Interviewer: The target is stage V sporulation protein S from Bacillus subtilis: MEILKVSAKSSPNSVAGALAGVLRERGAAEIQAIGAGALNQAVKAVAIARGFVAPSGVDLICIPAFTDIQIDGEERTAIKLIVEPR

The starting binder is an antibody Fv: VH: EVTLKESGPALVKPTQTLTLTCTFSGFSLSTPGMGVGWIRQPPGKALEWLANIDSNDDKDYNPSLKNRLTISKDTSKNQVVLTMTNMDPVDTATYYCARRTPIGGDVWGQGTMVTVSS VL: DIQMTQSPSSLSASVGDRVTITCLASEDVHNIFAWYQQKPGKAPKLLIYAASSLESGVPSRFSGSGSGTDYTLTISSLQPEDFATYYCQQRFFAPVTFGGGTKVEIK

Modelled complex:
């Protein structure tokens, strides 16, 4: 599963495009976000992707979970969003 | 067929506000994922992105110009408007609007040349 | 801001040559990456989107490759109409950023 690392500076529209590409290739995708700004962009991206792929008959679901990642040698807790067709 | 056309003044005096309108056809800003962006190019120089607006009314601005730019849309008229305050001769450029989608395949207008001089 | 380091800034080539232009992004842009061609007095024309997808109507001699931070545009056999300036673009991050351009000139 390919992981999209989203930040507060990521464009939700473009993250939605990357998400649609990964879903087409792999069938599921993971988004990782740390902090409220990044999470806002990630959730917006999922919402945009849902609208964008709906005409193709794809209905996406999003499952939030905690995950641990390494930043600067330190373990940090992030939110991951698992996105897949229902 | 997607088309976009920029309109606005060809000449602006320093300190004035520039208003550019992008009129488009072949798509709607009510469609999820659709957006319009503005890009400029000074004569002989590289492209510089200015702003985007999408179907959800999400707006992004070039941070070096953020306090000078305003972008808005009128979905019923198929128009996007860019306003840029306090124009200076260094802002002389060709200004383009472009339709964007999440997957790419952007379509550009022909551009409009804006000269800023006394 | 994502820095886009495009190289070379210019090159001279002959018709029939293979031309390679590279672009380095300062961070992973997740293949939200495009190549444009621009001729004097004209709007940029999209060649490649999503790193490697060929835009409709673009000749197959153009190809894009790469991922992560390293991206490449290749023209397999340069034609007279290909003498132009080429730009890379990322738009995964705001601000959208472009490379400085590569001017391809006739030798």
């Amino acid at each position: 599963m390919e992981i999209l690392k989203v930040s507060a500076k990521s464009s939700p529209n473009s993250v939605a495009g990357a998400l649609a590409g990964v879903l087409r290739e792999r069938g599921a995708a993971e988004i990782q976000a740390i902090g409220a700004g990044a999470l806002n962009q990630a959730v917006k991206a999922v919402a945009i992707a849902r609208g964008f792929v709906a005409p193709s008959g794809v209905d996406l679901i999003c499952i939030p979970a905690f995950t641990d990642i390494q930043i600067d040698g330190e373990e940090r807790t992030a939110i991951k969003l698992i996105v897949e067709p229902r | 067929e997607v088309t976009l056309k920029e309109s606005g003044p060809a000449l602006v005096k320093p300190t004035q506000t520039l208003t550019l309108t992008c009129t488009f056809s072949g798509f709607s800003l009510s469609t999820p994922g659709m957006g319009v962006g503005w890009i400029r190019q000074p004569p002989g120089k590289a492209l510089e992105w200015l702003a985007n607006i999408d179907s959800n009314d999400d707006k992004d601005y070039n941070p070096s110009l953020k306090n000078r730019l305003t972008i808005s849309k009128d979905t019923s008229k198929n128009q996007v408007v860019l306003t840029m305050t306090n124009m200076d001769p260094v802002d002389t450029a060709t200004y383009y609007c472009a339709r964007r989608t999440p997957i790419g395949g952007d379509v550009w207008g022909q551009g409009t040349m804006v000269t800023v001089s006394s | 801001d994502i820095q886009m380091t495009q190289s070379p800034s210019s090159l001279s080539a002959s018709v029939g040559d293979r031309v390679t232009i590279t672009c380095l992004a300062s961070e992973d842009v997740h293949n939200i990456f495009a190549w444009y061609q621009q001729k004097p007095g004209k709007a940029p024309k999209l060649l490649i989107y999503a790193a490697s997808s060929l835009e409709s109507g673009v000749p197959s001699r153009f190809s894009g490759s790469g991922s992560g931070t390293d991206y490449t545009l290749t023209i397999s056999s340069l034609q007279p109409e290909d003498f132009a300036t080429y730009y890379c673009q990322q738009r995964f991050f705001a601000p959208v950023t472009f490379g400085g351009g590569t001017k391809v000139e006739i030798k």

Where do they meet?

Designer: Everything here, structures and binding outcomes alike, is predicted by computer rather than measured. Numbering runs sequentially along each chain; binder residues carry VH or VL, and all others are the target's.

VL CDR-L3 lies along the target's K9 to S11 loop and the helix that follows, while CDR-L1 touches strand residue L4 and helix residues S14 and A18. VH CDR-H3 reaches from that helix to F52 on a second helix, where VH P32 meets G51 and VH D58 forms a salt bridge with K44. This design is the reference until a mutant improves on it.

Interviewer: VL R91 in CDR-L3 hydrogen-bonds to S14 through both backbone and side chain. Does VL R91S disrupt association with the target?

Designer: Probably, according to the prediction. Serine keeps only the backbone bond and may be too short to supply the other. An added contact between VL F92 and A18 doesn't appear to compensate.

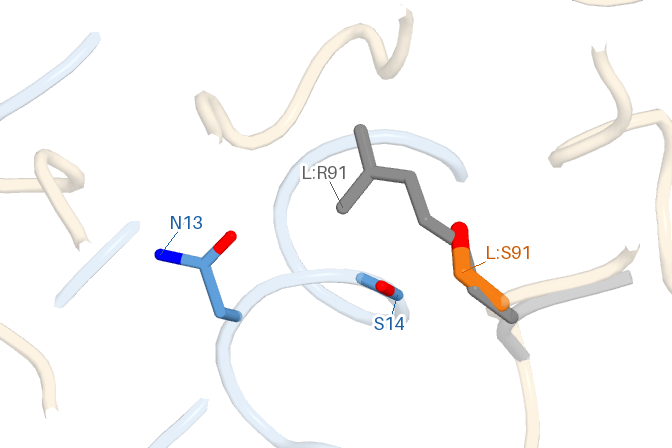
VL R91S beside target N13 and S14, with the old side chain gray, the new one orange and target residues blue. In every panel, a dashed line is a polar contact in that particular model; only those that persist from model to model count as bonds in the text.

Interviewer: VL H30 rests against L4, VL R91 bonds to S14, and VL F92 covers V15 while pairing backbones with S11. What does VL H30I+R91Y+F92N do to the strength of the complex?

Designer: It probably weakens the modelled complex. The L4 contact and backbone bonds survive, but VL Y91 lacks the side-chain bond to S14 and VL N92 leaves V15. Either loss could matter, though neighbouring contacts also shift.

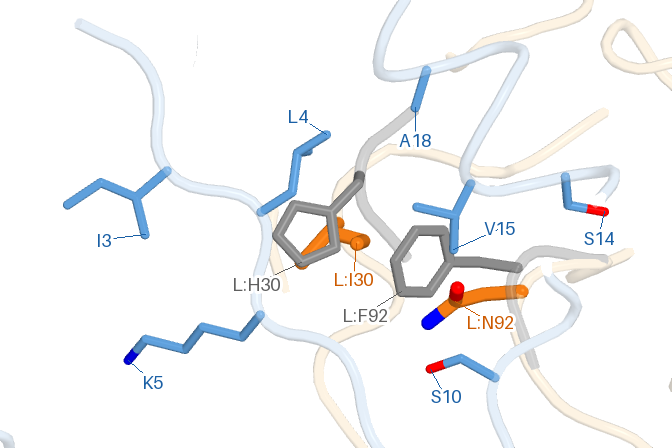
VL F92N and VL H30I with target I3, L4, K5, S10, S14, V15 and A18.

Interviewer: VL F92Q replaces only the ring over V15. Should it be avoided?

Designer: Yes, predicted binding drops sharply. No reliable bound arrangement emerges, so the new contacts are unknown. A polar amide is plausibly a poor replacement for a ring against valine.

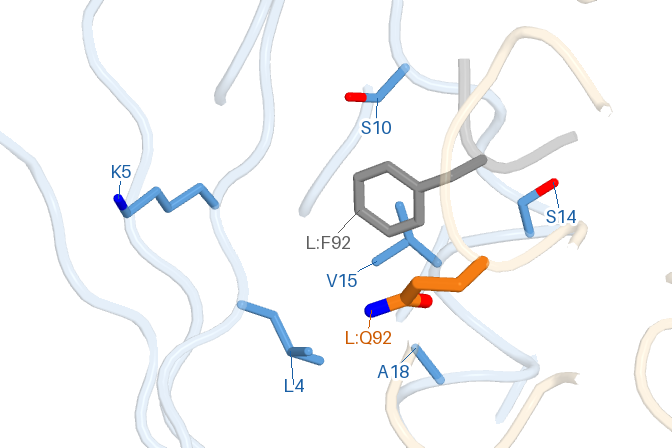
VL F92Q with target L4, K5, S10, S14, V15 and A18.

Interviewer: VH P102 in CDR-H3 nestles against N13, A16 and F52. Does VH P102Y disrupt association?

Designer: Yes, severely in the prediction, and the binder can't be placed with confidence. Tyrosine may be too bulky for this spot between the helices, and the loop loses proline's rigidity.

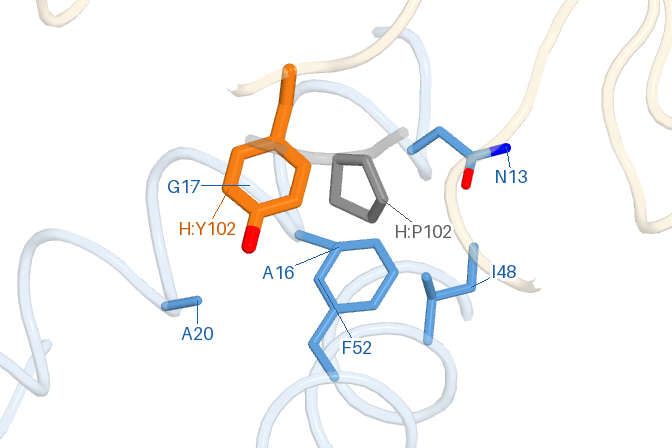
VH P102Y with target N13, A16, G17, A20, I48 and F52.

Interviewer: Returning to the arginine bonded to S14, what does VL R91Y alone do to the complex?

Designer: It's predicted to weaken it. Only the backbone bond remains there, and VH P32, VH G33 and VH R100 lose their contacts with G51, N13 and S14 respectively. As with serine, the missing side-chain bond is a likely contributor.

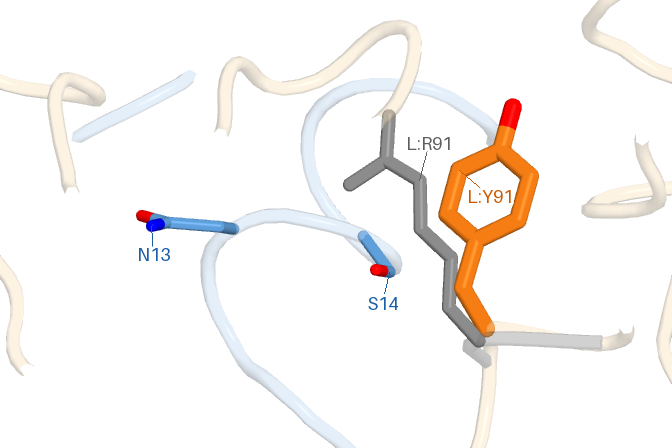
VL R91Y with target N13 and S14.

Interviewer: VL A94 in CDR-L3 makes a backbone-to-backbone hydrogen bond with K9. Should VL A94L be avoided?

Designer: No, it boosts predicted binding, and this mutant becomes the reference. Leucine keeps that bond and also reaches S11, although VH P102 slips off N13. The longer side chain probably helps by covering more of the target loop.

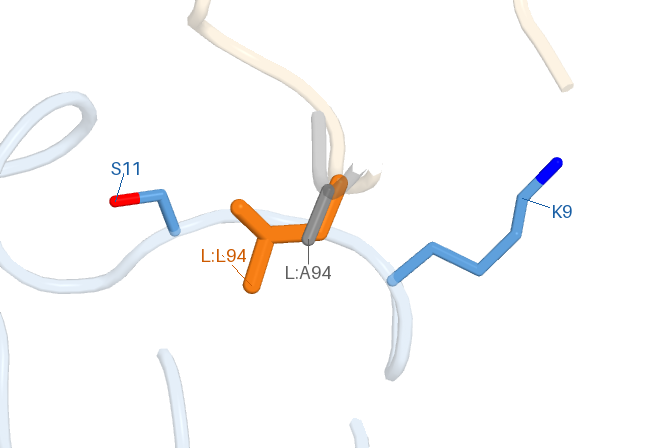
VL A94L with target K9 and S11.

Interviewer: VH N56 in CDR-H2 only grazes I48 on the second helix. Does VH N56L disrupt association?

Designer: Yes, computed association suffers. Leucine still only grazes I48, while VH P102 and VL R91 gain contacts with N13, so the contacts don't explain the decline.

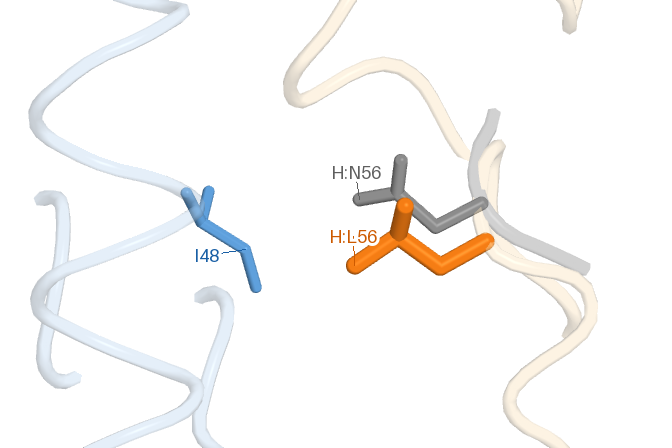
VH N56L with target I48.

Interviewer: VL H30 in CDR-L1 lies against L4. What does VL H30L do to the strength of the complex?

Designer: It weakens it in the model. Leucine makes only glancing contact with L4 and K5. Despite small gains elsewhere, its branched shape seems to fit this strand less well than histidine's flat ring.

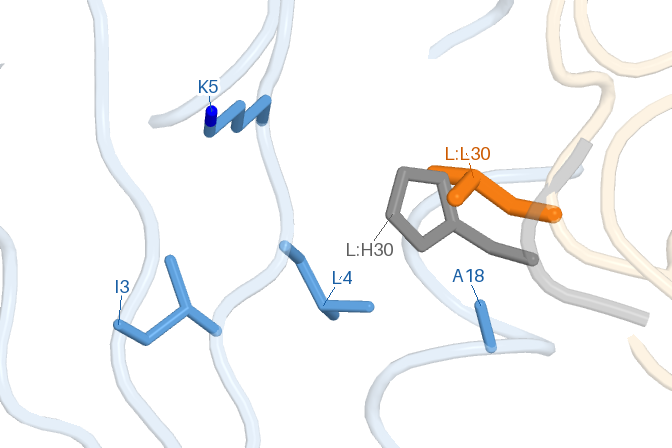
VL H30L with target I3, L4, K5 and A18.

Interviewer: In the reference, VL F93 just brushes loop residues S7, K9 and S10. Should VL F93Y be avoided?

Designer: Not necessarily; it's predicted to be neutral, and isn't carried forward. Tyrosine hydrogen-bonds to the K5 backbone and settles against S10. The new bond may only repay the cost of taking its hydroxyl out of water.

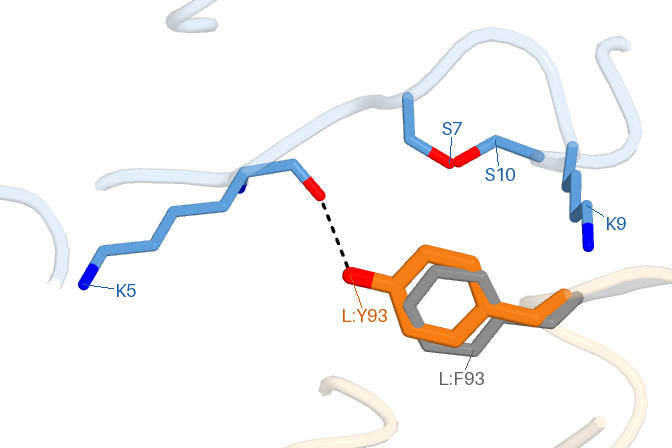
VL F93Y with target K5, S7, K9 and S10.

Interviewer: VH D54 skims N13 and I48, VH P102 contacts A16 and F52, and VL I32 sits on S14 and A18. Does VH D54Q + VH P102V + VL I32S disrupt association?

Designer: Yes, association is predicted to weaken. VH Q54 bonds to N13 and VH V102 keeps proline's partners, but VL S32 hardly reaches the helix. The K44 salt bridge, the G51 contact and the VH G33 bond to N13 also disappear. These losses may outweigh the gains, but no single substitution can be blamed.

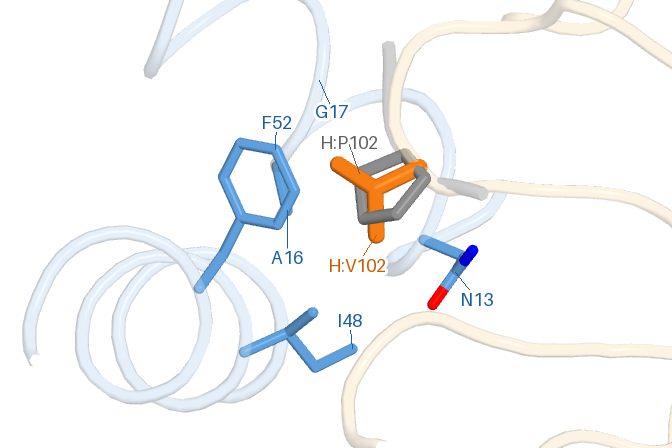
VH P102V with target N13, A16, G17, I48 and F52.

Interviewer: VH P32 in CDR-H1 leans on G51. What does VH P32L do to the complex?

Designer: Nothing notable in the prediction, so proline stays. Leucine keeps G51 and adds I48, suggesting that there is room here but little reward for filling it.

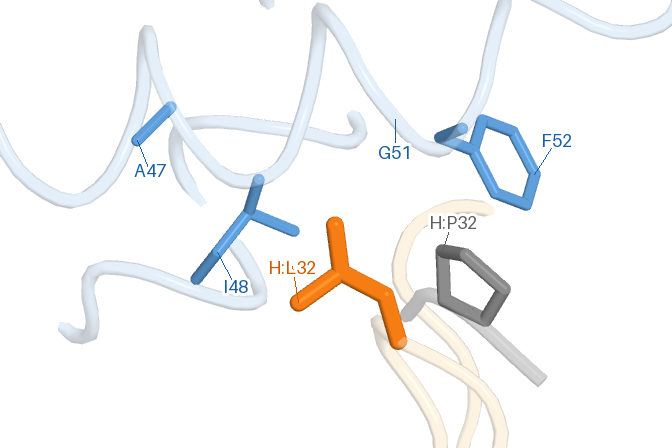
VH P32L with target A47, I48, G51 and F52.

Interviewer: VH P102I replaces the proline against A16 and F52. Should it be avoided?

Designer: Yes, computed binding drops. Isoleucine keeps both partners and adds N13, G17 and I48, but VH G33 loses its backbone bond to N13. Proline's compact shape or its restraint on the loop may count for more than extra contact.

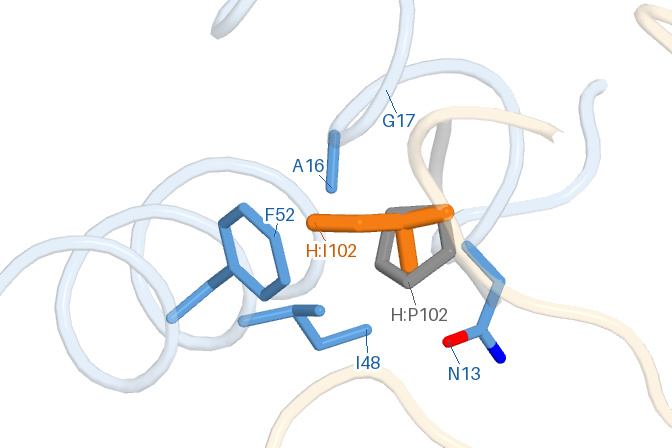
VH P102I with target N13, A16, G17, I48 and F52.

Interviewer: VL H30 touches L4, VL R91 bonds to S14, and VL F93 sits loosely by the target loop. Does VL H30Q+R91H+F93D disrupt association?

Designer: No, predicted association improves slightly, and all three substitutions enter the reference. VL Q30 keeps L4, contacts K5 and bonds to its backbone. VL H91 preserves the hydrogen bonding to S14 and fits snugly against it. VL D93 meets K9 and bonds to S10, with a charge that could suit the nearby lysine.

Meanwhile, VH P102 loses A16 and VH I103 loses F52. Better polar pairing may explain the net gain, but the credit belongs to the group.

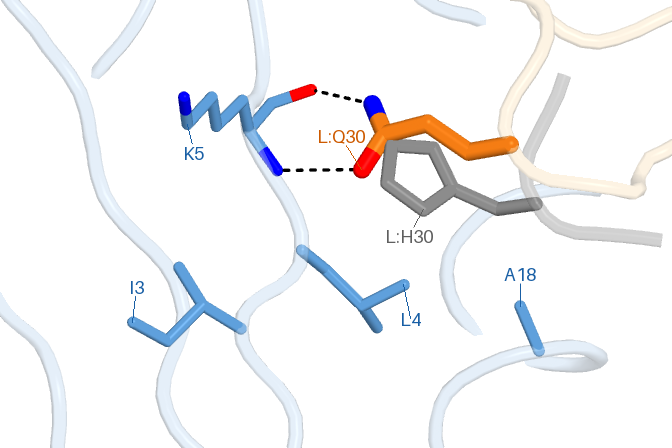
VL H30Q with target I3, L4, K5 and A18.

Interviewer: VL L94 pairs backbones with K9 and covers S11. What does VL L94T do to the strength of the complex?

Designer: Its computed strength hardly changes, and leucine stays. Threonine keeps the backbone pairing and trades the S11 contact for another hydrogen bond to the K9 backbone, apparently an even exchange.

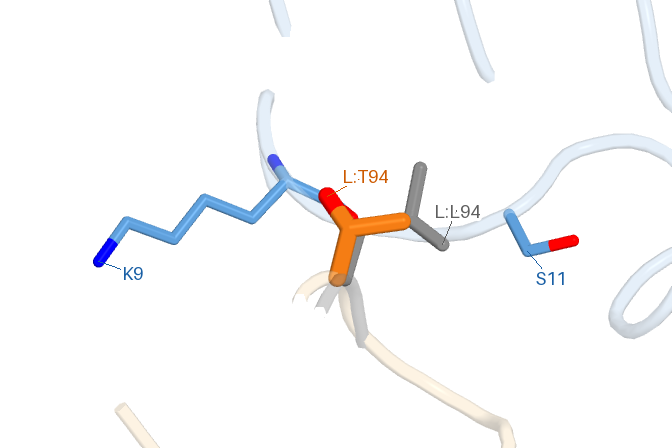
VL L94T with target K9 and S11.

Interviewer: VH I103 in CDR-H3 now has no consistent target partner. Should VH I103L be avoided?

Designer: No, it gives predicted binding a slight boost and joins the reference. Leucine lies against G17 and F52. Branching farther from the backbone probably lets it reach both helices, with the target's glycine leaving room for a close approach.

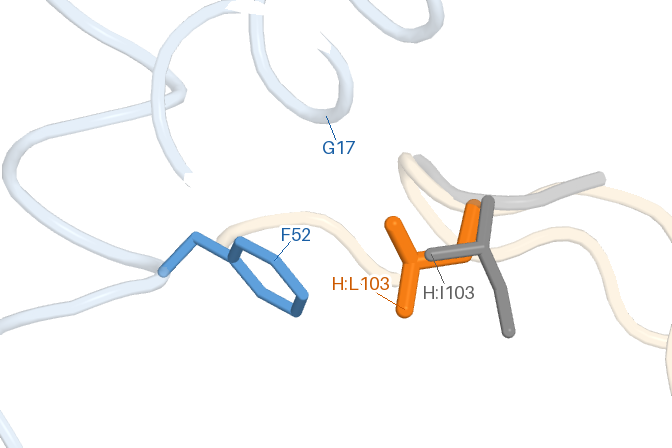
VH I103L with target G17 and F52.

Interviewer: Does VH L103K, replacing that leucine on G17 and F52, disrupt association?

Designer: Yes, modelled association is weaker. Lysine finds no lasting contact, VH P102 loses N13 and F52, and VH P32 loses G51. A charged tip likely prefers water to this nonpolar patch.

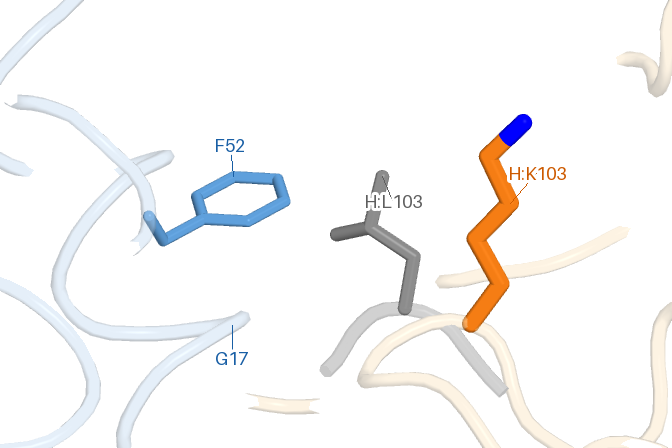
VH L103K with target G17 and F52.

Interviewer: In this reference, VH P102 touches N13 and F52. What does VH P102Y do to the complex now?

Designer: It greatly weakens the predicted complex again. Tyrosine contacts N13, G17 and F52, and its backbone bonds to N13. However, the K44 salt bridge and G51 contact vanish, and VH L103 leaves G17. The large ring seems to make room at its neighbours' expense.

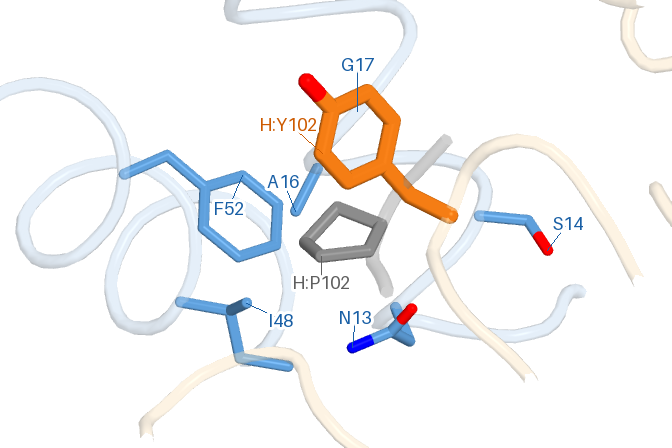
VH P102Y with target N13, S14, A16, G17, I48 and F52.

Interviewer: VL E55 in CDR-L2 makes no stable contact with the target. Should VL E55Q be avoided?

Designer: Not necessarily; it's neutral in the model, and the reference stands. Glutamine doesn't engage the target either, so this charge is probably too distant to matter.

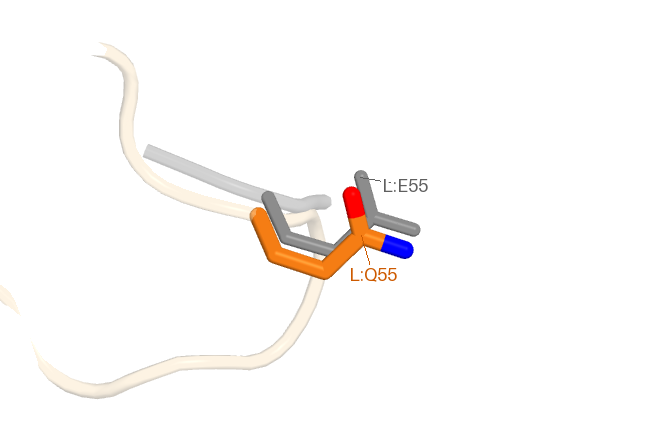
VL E55Q, with no target residue near enough to draw.

Interviewer: VL Q30 lies against K5 and bonds to its backbone. Does VL Q30D disrupt association?

Designer: Yes, weaker association is expected. Aspartate loses K5 and merely brushes I3 and L4, while VL D93 loses its bond to S10. Being shorter and lacking glutamine's amide donor, aspartate probably can't make the same link to the strand.

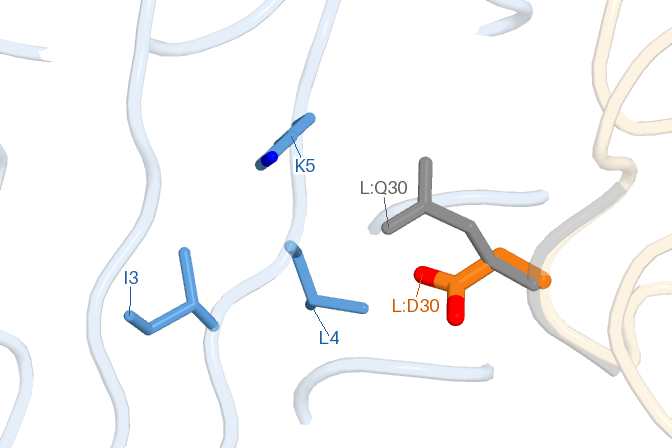
VL Q30D with target I3, L4 and K5.

Interviewer: Which design ranks highest overall?

Designer: The one with VH I103L and VL H30Q+R91H+F93D+A94L. It's predicted to bind far better than the start, with a confidently modelled interface.

Its sequence is: VH: EVTLKESGPALVKPTQTLTLTCTFSGFSLSTPGMGVGWIRQPPGKALEWLANIDSNDDKDYNPSLKNRLTISKDTSKNQVVLTMTNMDPVDTATYYCARRTPLGGDVWGQGTMVTVSS VL: DIQMTQSPSSLSASVGDRVTITCLASEDVQNIFAWYQQKPGKAPKLLIYAASSLESGVPSRFSGSGSGTDYTLTISSLQPEDFATYYCQQHFDLPVTFGGGTKVEIK

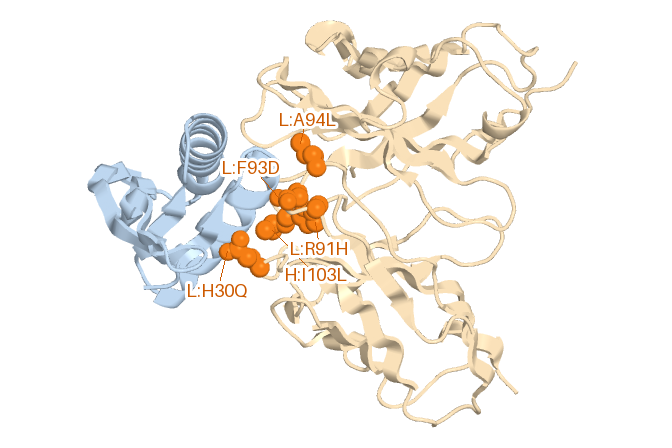
The whole final complex, with the target pale blue, the binder pale orange and side chains that differ from the start as orange spheres.

Interviewer: What does this target want from a binder?

Designer: Along the strand, loop and first helix, the predictions favor well-placed hydrogen bonds with close packing beside them. That means VL Q30 reaching the K5 backbone, VL H91 bonding to S14 and VL D93 pairing with S10, a trio whose benefit appears as a set. They also favor the VL F92 ring over V15, and leucine or threonine at VL 94 to supplement the backbone bond with K9.

Between the helices, they favor compact proline at VH 102 and leucine at VH 103 against F52, with the VH D58 salt bridge to K44 intact.

They argue against tyrosine or isoleucine at VH 102, lysine at VH 103, leucine at VH 56, glutamine at VL 92, leucine or aspartate at VL 30, and side chains at VL 91 that give up the bond to S14. Added contacts alone don't ensure better predicted binding, especially when they cost existing ones.